Q: What chemical problem does this site on the ascorbate-specific PTS system EIIA component from Bifidobacteriaceae pose for a nanobody?

A: Greasy helical side chains lie beside loops bearing polar and charged groups. A binder must cover the former without leaving the latter buried and unpaired. Every structure and binding effect here is a computational call, not a measurement.

Q: The target is: MSYFQPNGMLYVDQVSDWREAVDLVTRPLLDAGTIERGYVDAIKTSIASPGGTYIDLGGGVALAHARPESGVVSTSLSVLRVGKPFLLADDEAHPINTMFCLAAKDSNAHIDLMQSLALLLTDSGKLAALNASSNVDELAAALA

The starting nanobody, numbered sequentially like the target, is: EVQLVESGGGLVQAGGSLRLSCVASGIGTVPLTMAWYRQPPGNERDWVATINLGNTYYADSVKGRFTVSRDNAKNTLYLQMNSLEPEDTATYYCWDSLFEIWGQGTLVTVSS

The two are predicted to dock like this:
């Protein structure tokens, strides 16, 4: 995956709630200037809205994204692995242990990122390695 | 180009069954999260069911009667609708969360 930002792979033992997870996963993109604050705000608004938990992709993985006009500057990707699962939108039906933040500027970049994510999540060995990762080095190895 | 095409709608009597299909084309990989919505005549689009990597979710109004499933080899999403009621009358739409696209819909009419 060629779009990961420097320091864009994060591990924490736990978060206080899903809003903290969004803040953490978007931070490397904000720092790199590849997204604006409006994009972070749009993601949070979308998740808090009725039906916003459909970003739960299964396997403990969620995809934080919003419309690119909300503040995507350039195509970028980050990931947060959380040791203790958190509840997306405080909904007990949606435990999450890994959140990707995807910012796609154009259709080709969007397709590339979606294909890479789909291959990862449908590869049982890679998904198992992701779910077993407990630090940034293991997370990076699971995503290689 | 990613497209979703629904089929399987039609006229059915109350208590009957229908199976809807949604074929995803132009996707170079397996769809991850997909959903069914419905729009009753003169009303807004309502969520019906969602399937992701390992879970299915249902609106309370359809639990126990509807089953969402998919065949990843065929890139096809299904909705099995049993014990249909007149209140299930709607245009049913397939939706893909990753590409945020809709199908054109398939009409289901349930008569008394």
């Amino acid at each position: 995956m060629s779009y990961f930002q420097p320091n864009g792979m994060l591990y924490v033992d736990q978060v206080s709630d899903w809003r903290e997870a969004v803040d953490l996963v978007t931070r490397p993109l904000l720092d790199a200037g590849t997204i604006e604050r409006g994009y972070v705000d749009a993601i949070k608004t979308s998740i808090a809205s009725p039906g916003g938990t459909y970003i739960d992709l299964g396997g403990g993985v969620a995809l934080a994204h919003a419309r690119p006009e909300s503040g995507v500057v350039s195509t970028s990707l980050s990931v947060l692995r959380v040791g203790k699962p958190f509840l997306l939108a405080d909904d007990e039906a949606h435990p999450i242990n890994t959140m990707f933040c995807l910012a796609a500027k154009d259709s080709n970049a969007h397709i590339d990122l979606m294909q890479s994510l789909a291959l990862l999540l449908t590869d049982s060995g890679k998904l198992a390695a992701l779910n077993a990762s407990s630090n940034v080095d293991e997370l990076a190895a699971a995503l290689a | 180009e990613v497209q979703l095409v629904e089929s399987g709608g039609g006229l059915v009597q109350a208590g009957g069954s229908l199976r809807l299909s949604c074929v995803a084309s132009g996707i170079g990989t397996v769809p991850l999260t997909m959903a069914w919505y419905r729009q009753p005549p003169g009303n807004e689009r309502d969520w019906v069911a969602t399937i992701n990597l390992g879970n299915t979710y249902y609106a309370d109004s359809v639990k126990g009667r509807f089953t969402v499933s998919r065949d990843n080899a065929k890139n096809t999403l299904y909705l099995q609708m049993n014990s249909l009621e007149p209140e299930d009358t709607a245009t049913y739409y397939c939706w893909d969360s990753l590409f945020e696209i809709w199908g054109q819909g398939t009409l289901v009419t349930v008569s008394s």

Binder Ser97, in CDR3, makes no steady target contact. Does the S97G variant gain or lose affinity?

A: It gains predicted affinity and becomes the incumbent, the best design so far. The Gly97 backbone hydrogen-bonds to target Tyr54, probably because shedding the side chain lets it approach.

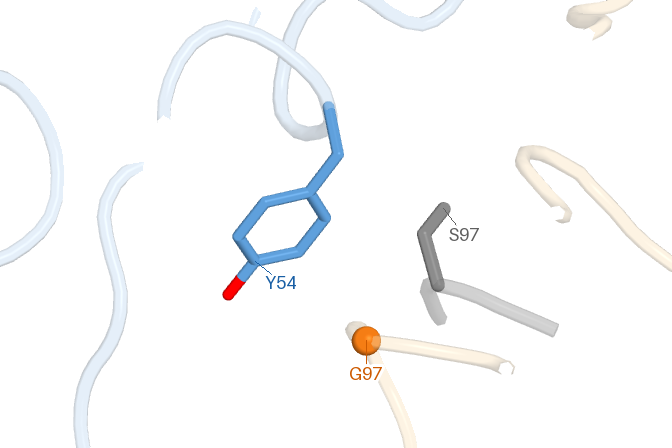
S97G beside target Tyr54, with the old side chain gray, the new residue orange and target residues blue. The close-ups each come from a single predicted structure, whose polar contacts are dashed; only those that persist from model to model count as bonds in the text.

Q: Binder Leu98, in CDR3, contacts target Tyr54, Leu57, His65 and Met114, and its backbone hydrogen-bonds to His110. Is my colleague right that L98M binds more poorly?

A: No, predicted binding is comparable, so the incumbent stays. Met98 keeps the His110 bond and Met114 contact, while binder Glu100 gains a hydrogen bond to Tyr54. Another long hydrophobe seems an adequate substitute.

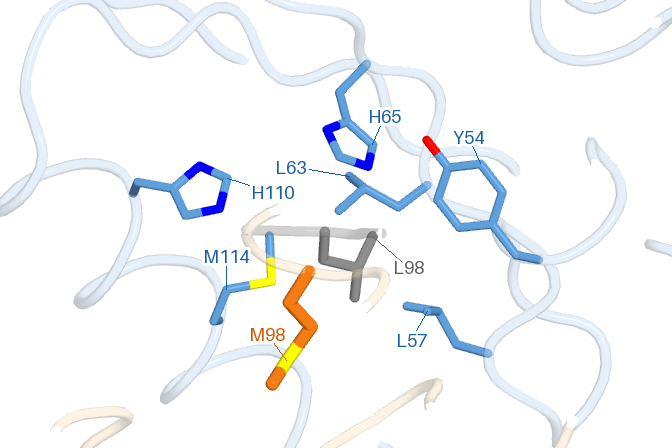
L98M among target Tyr54, Leu57, His65, His110 and Met114.

Q: In binder CDR2, Asn52 hydrogen-bonds to the target's Asp56 backbone and Tyr57 rests against Ala93 and His94. Binder Phe99, next to Leu98, covers target His110, Ile111 and Met114. Does N52D/Y57W/L98K/F99T lose affinity?

A: Yes, the predicted loss is large, and no reliable pose emerges. Charge near Asp56 or on the greasy patch could be costly, but no single mutation can be blamed.

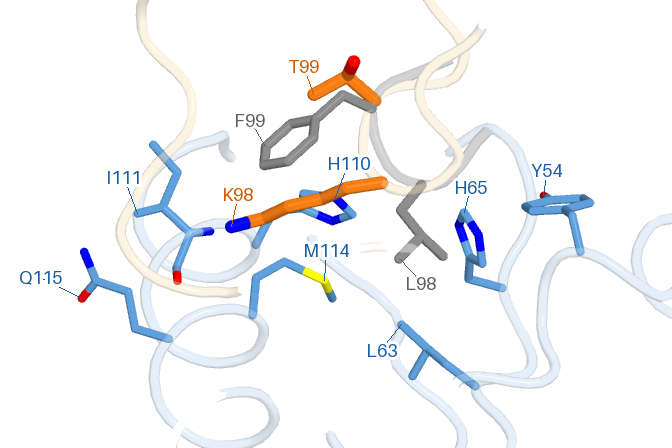
L98K/F99T laid onto the earlier design's pose, near target Tyr54, His110, Ile111 and Met114.

Q: Binder Gly97 has its backbone bond to target Tyr54. Is G97A a gain-of-affinity mutation?

A: No, it reduces predicted affinity. Ala97 touches Tyr54, but the hydrogen bond disappears. Even a methyl apparently obstructs the approach.

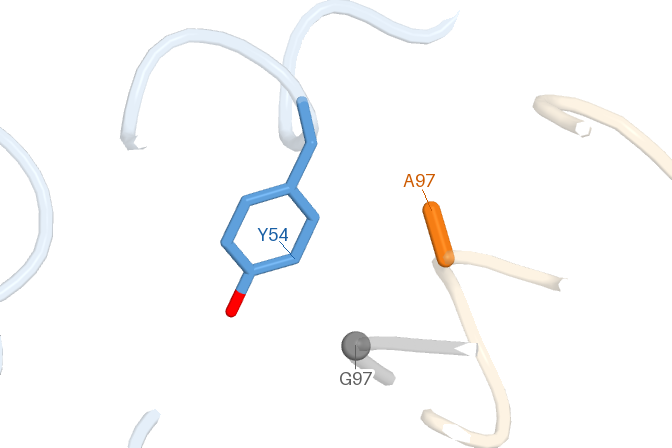
G97A beside target Tyr54.

Q: Binder Leu32, in CDR1, contacts target Leu57 and Ala118. Binder Leu53 pairs backbones with Leu57 and touches Leu121. Is L32F/L53K/Y57T/F99Y, which also changes the aromatics facing His94 and Ile111, worse at binding?

A: Yes, far worse in the prediction, with no trustworthy placement. Several hydrophobic contacts change together, so the cause is unresolved.

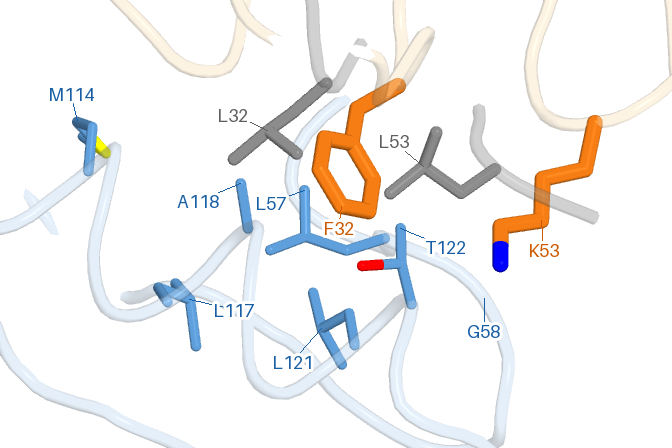
L32F/L53K near target Leu57, Ala118 and Leu121.

Q: Does L32F alone, replacing that binder leucine against target Leu57 and Ala118, bind more tightly than the incumbent?

A: No, it is predicted to bind less tightly. Phe32 keeps both contacts and reaches Met114, which binder Phe99 loses. The ring may crowd its neighbors. This milder loss suggests that the other mutations contributed to the previous result.

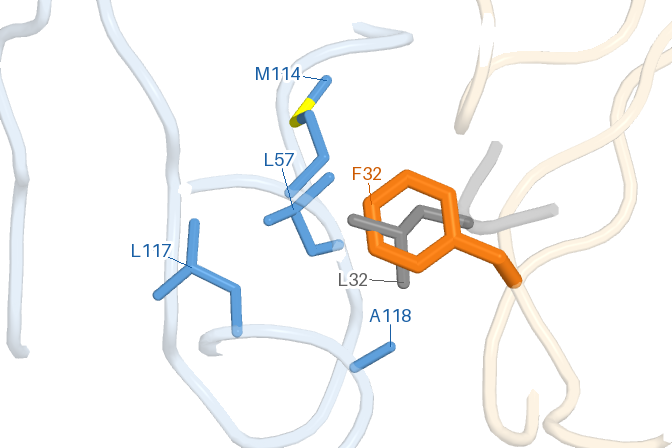
L32F against target Leu57, Met114 and Ala118.

Q: Binder Thr33, in CDR1, lies against target Tyr54 and hydrogen-bonds to the Tyr54 and Asp56 backbones. L32V/T33K/N52S/Y57S changes it along with the binder residues facing Leu57, Asp56 and His94. Is affinity gained or lost?

A: Much predicted affinity is lost. Lys33 keeps the hydrogen bonds, but Val32 no longer reaches Leu57, Ser52 only grazes the target and Ser57 has no steady contact. The backbone bonds from binder Leu53 and Leu98 also vanish. Together, the shorter side chains probably leave the interface underfilled.

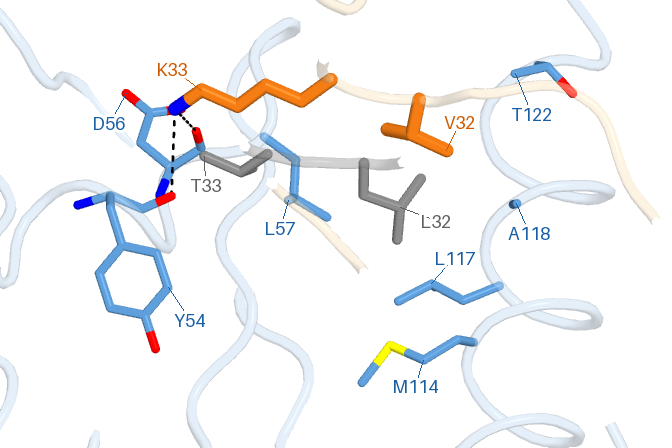
L32V/T33K near target Tyr54, Asp56, Leu57 and Ala118.

Q: Binder Phe99 covers target His110, Ile111 and Met114. My colleague thinks F99H weakens binding. Is that so?

A: Yes, your colleague agrees with the prediction. The drop is large, and no dependable pose remains. A smaller, polar ring presumably suits this greasy helix face poorly.

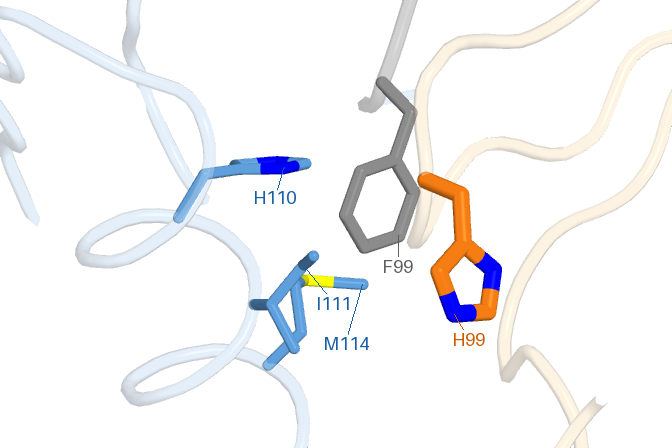
F99H with target His110, Ile111 and Met114.

Q: Returning to binder Gly97 and its bond to target Tyr54, does G97T lose affinity?

A: Yes, the computed loss is large. Thr97 touches Tyr54 without the hydrogen bond, and binder Phe99 leaves Met114. Serine, alanine and threonine all trail glycine, suggesting there is little room for a side chain, especially a branched one.

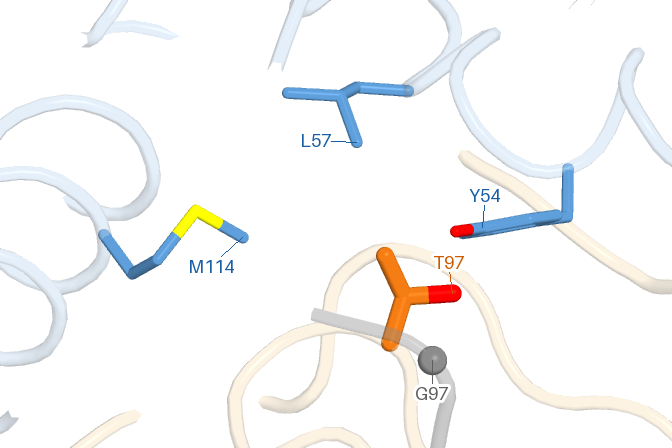
G97T near target Tyr54, Leu57 and Met114, with the old binder laid onto the new pose.

Q: Binder Gly28 grazes target Gln115, and binder Glu100 forms a salt bridge with Arg67. Does G28R/T33H/F99M/E100Y, which also alters the contacts at Tyr54 and Ile111, improve affinity?

A: No, it reduces predicted affinity. Tyr100 hydrogen-bonds to target His65 and the Ala66 backbone, but the salt bridge is gone. His33 loses the Asp56 bond, Met99 loses His110, and Arg28 finds no steady partner. Any of these might contribute.

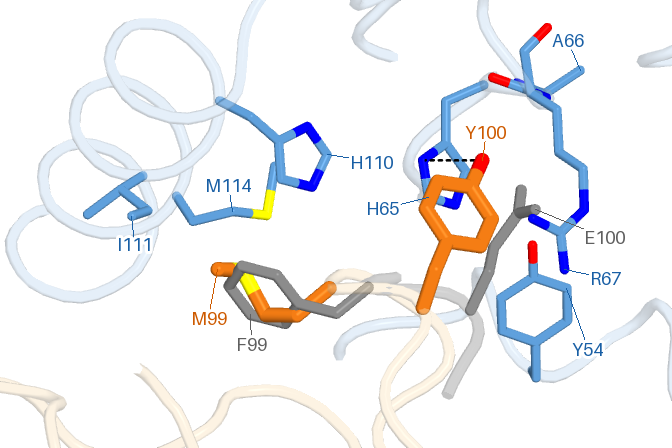
E100Y/F99M near target His65, Ala66, Arg67, Ile111 and Met114.

Q: Binder Asn52 bonds to the target's Asp56 backbone, and Leu98 sits among Tyr54, Leu57 and Met114. Is N52Q/L98S worse at binding?

A: Yes, far worse as modelled, with no convincing pose. A longer amide may misplace the hydrogen bond, and serine offers little hydrophobic surface, but the effects cannot be separated.

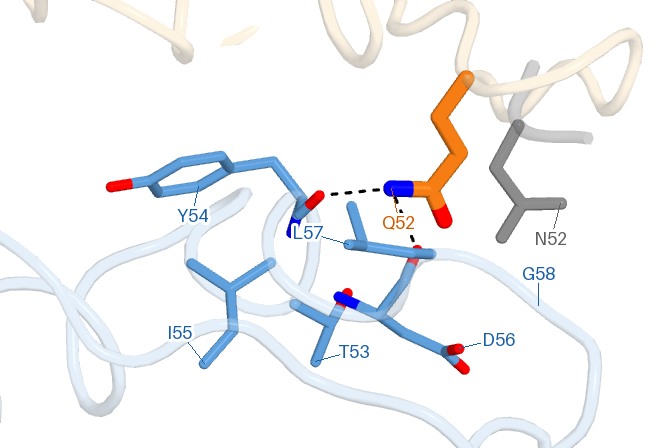
N52Q near target Asp56, Leu57 and Gly58.

Q: Binder Thr33 and Leu98 both touch target Tyr54, and Thr33 also bonds to that loop's backbone. Does T33F/L98Q bind more tightly?

A: No, it is expected to bind far less tightly. The pose shifts, with Phe33 contacting Tyr54, Leu57, Leu63 and Met114 but making no hydrogen bonds, and Gln98 retaining only His110. The ring may be taking over space that Leu98 filled, at the cost of polar anchoring.

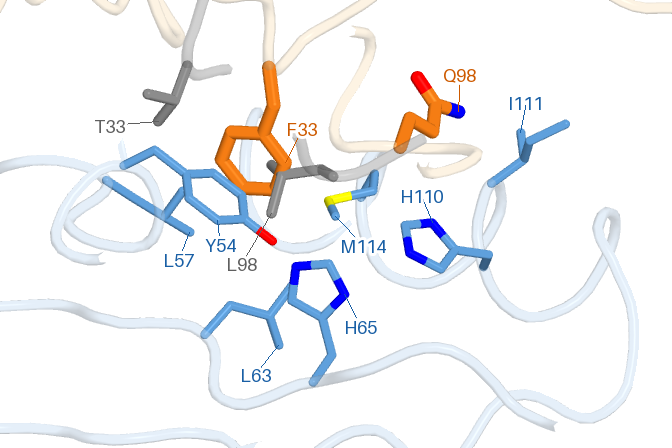
T33F/L98Q among target Tyr54, Leu57, Leu63, His110 and Met114.

Q: Binder Thr29 touches target Gln115, Gly54 has no steady contact, Leu98 occupies the greasy patch and Glu100 pairs with Arg67. Does T29I/G54V/L98M/E100D gain or lose affinity?

A: It gains predicted affinity and becomes the incumbent. Val54 meets target Gly58, Met98 contacts Tyr54, Leu57 and Met114, and Asp100 keeps the salt bridge. Ile29 has no steady contact, but binder Val30 now reaches Met114 and Gln115, and Tyr57 hydrogen-bonds to Asp56. L98M alone was neutral, so the gain probably involves the other mutations.

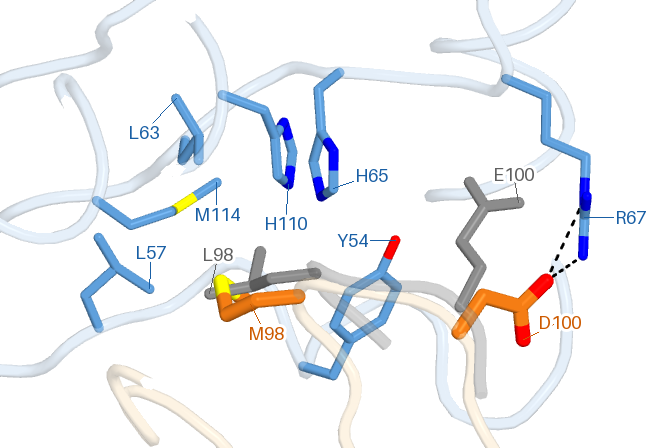
L98M/E100D near target Tyr54, Leu57, Arg67, His110 and Met114.

Q: Binder Val30 touches target Met114 and Gln115, while Thr56, in CDR2, has no steady contact. Is my colleague right that V30I/T56P binds more poorly?

A: No, it is predicted to bind more strongly and takes over as incumbent. Neither new residue steadily touches the target. Instead, binder Ile29 takes up Met114 and Gln115 and Leu32 reaches Leu117, though Leu53 loses its backbone bond. The benefit may come from loop shape, which contacts alone cannot establish.

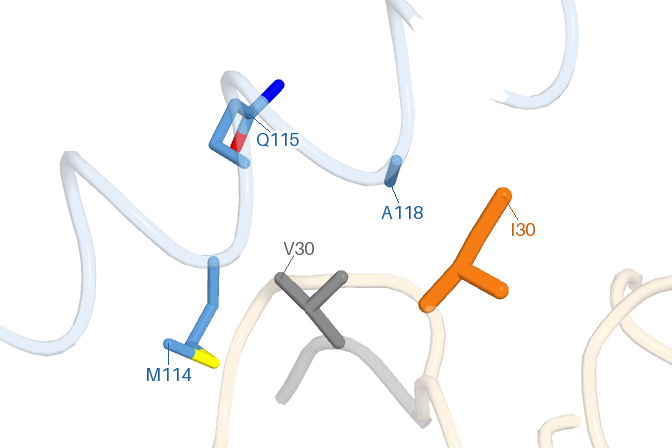
V30I near target Met114, Gln115 and Ala118.

Q: Binder Met98 contacts target Tyr54, Leu57 and Met114 and bonds to His110. Does M98A lose affinity?

A: Yes, predicted affinity falls. Ala98 keeps the backbone bond and Met114 but cannot reach Tyr54 or Leu57, probably leaving a gap. Binder Leu32 also loses Leu117, and the return of Leu53's backbone bond does not compensate.

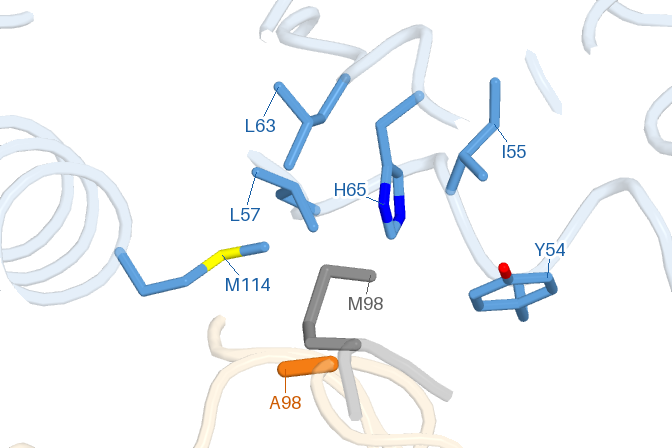
M98A among target Tyr54, Leu57, His65 and Met114.

Q: Which design is best overall?

A: The one carrying T29I/V30I/G54V/T56P/S97G/L98M/E100D, which is predicted to bind far better than the start, with a confidently modelled interface.

Its sequence is: EVQLVESGGGLVQAGGSLRLSCVASGIGIIPLTMAWYRQPPGNERDWVATINLVNPYYADSVKGRFTVSRDNAKNTLYLQMNSLEPEDTATYYCWDGMFDIWGQGTLVTVSS

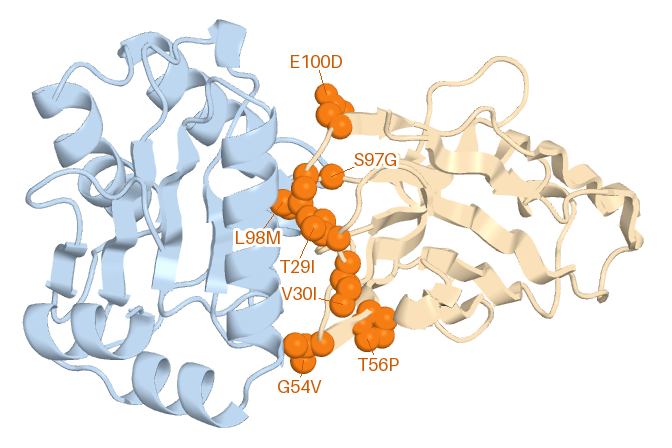
The final complex, with the target pale blue, the binder pale orange and side chains differing from the start as orange spheres.

Q: What does this target want from a binder?

A: The predictions favor hydrophobes of the right size. On the binder, that means leucine at 32 against target Leu57 and Ala118, leucine or methionine at 98 between Tyr54 and Met114, and phenylalanine at 99 over His110 and Ile111. Position 97 does best as glycine.

The favored designs also keep binder Thr33 and Asn52 bonded to the backbone around target Tyr54 and Asp56, Tyr57 against His94, and an acid at 100 facing Arg67, although none of these is tested alone.

The predictions argue against a side chain at 97, phenylalanine at 32, alanine at 98, histidine at 99, and new contacts bought by giving up established hydrogen bonds.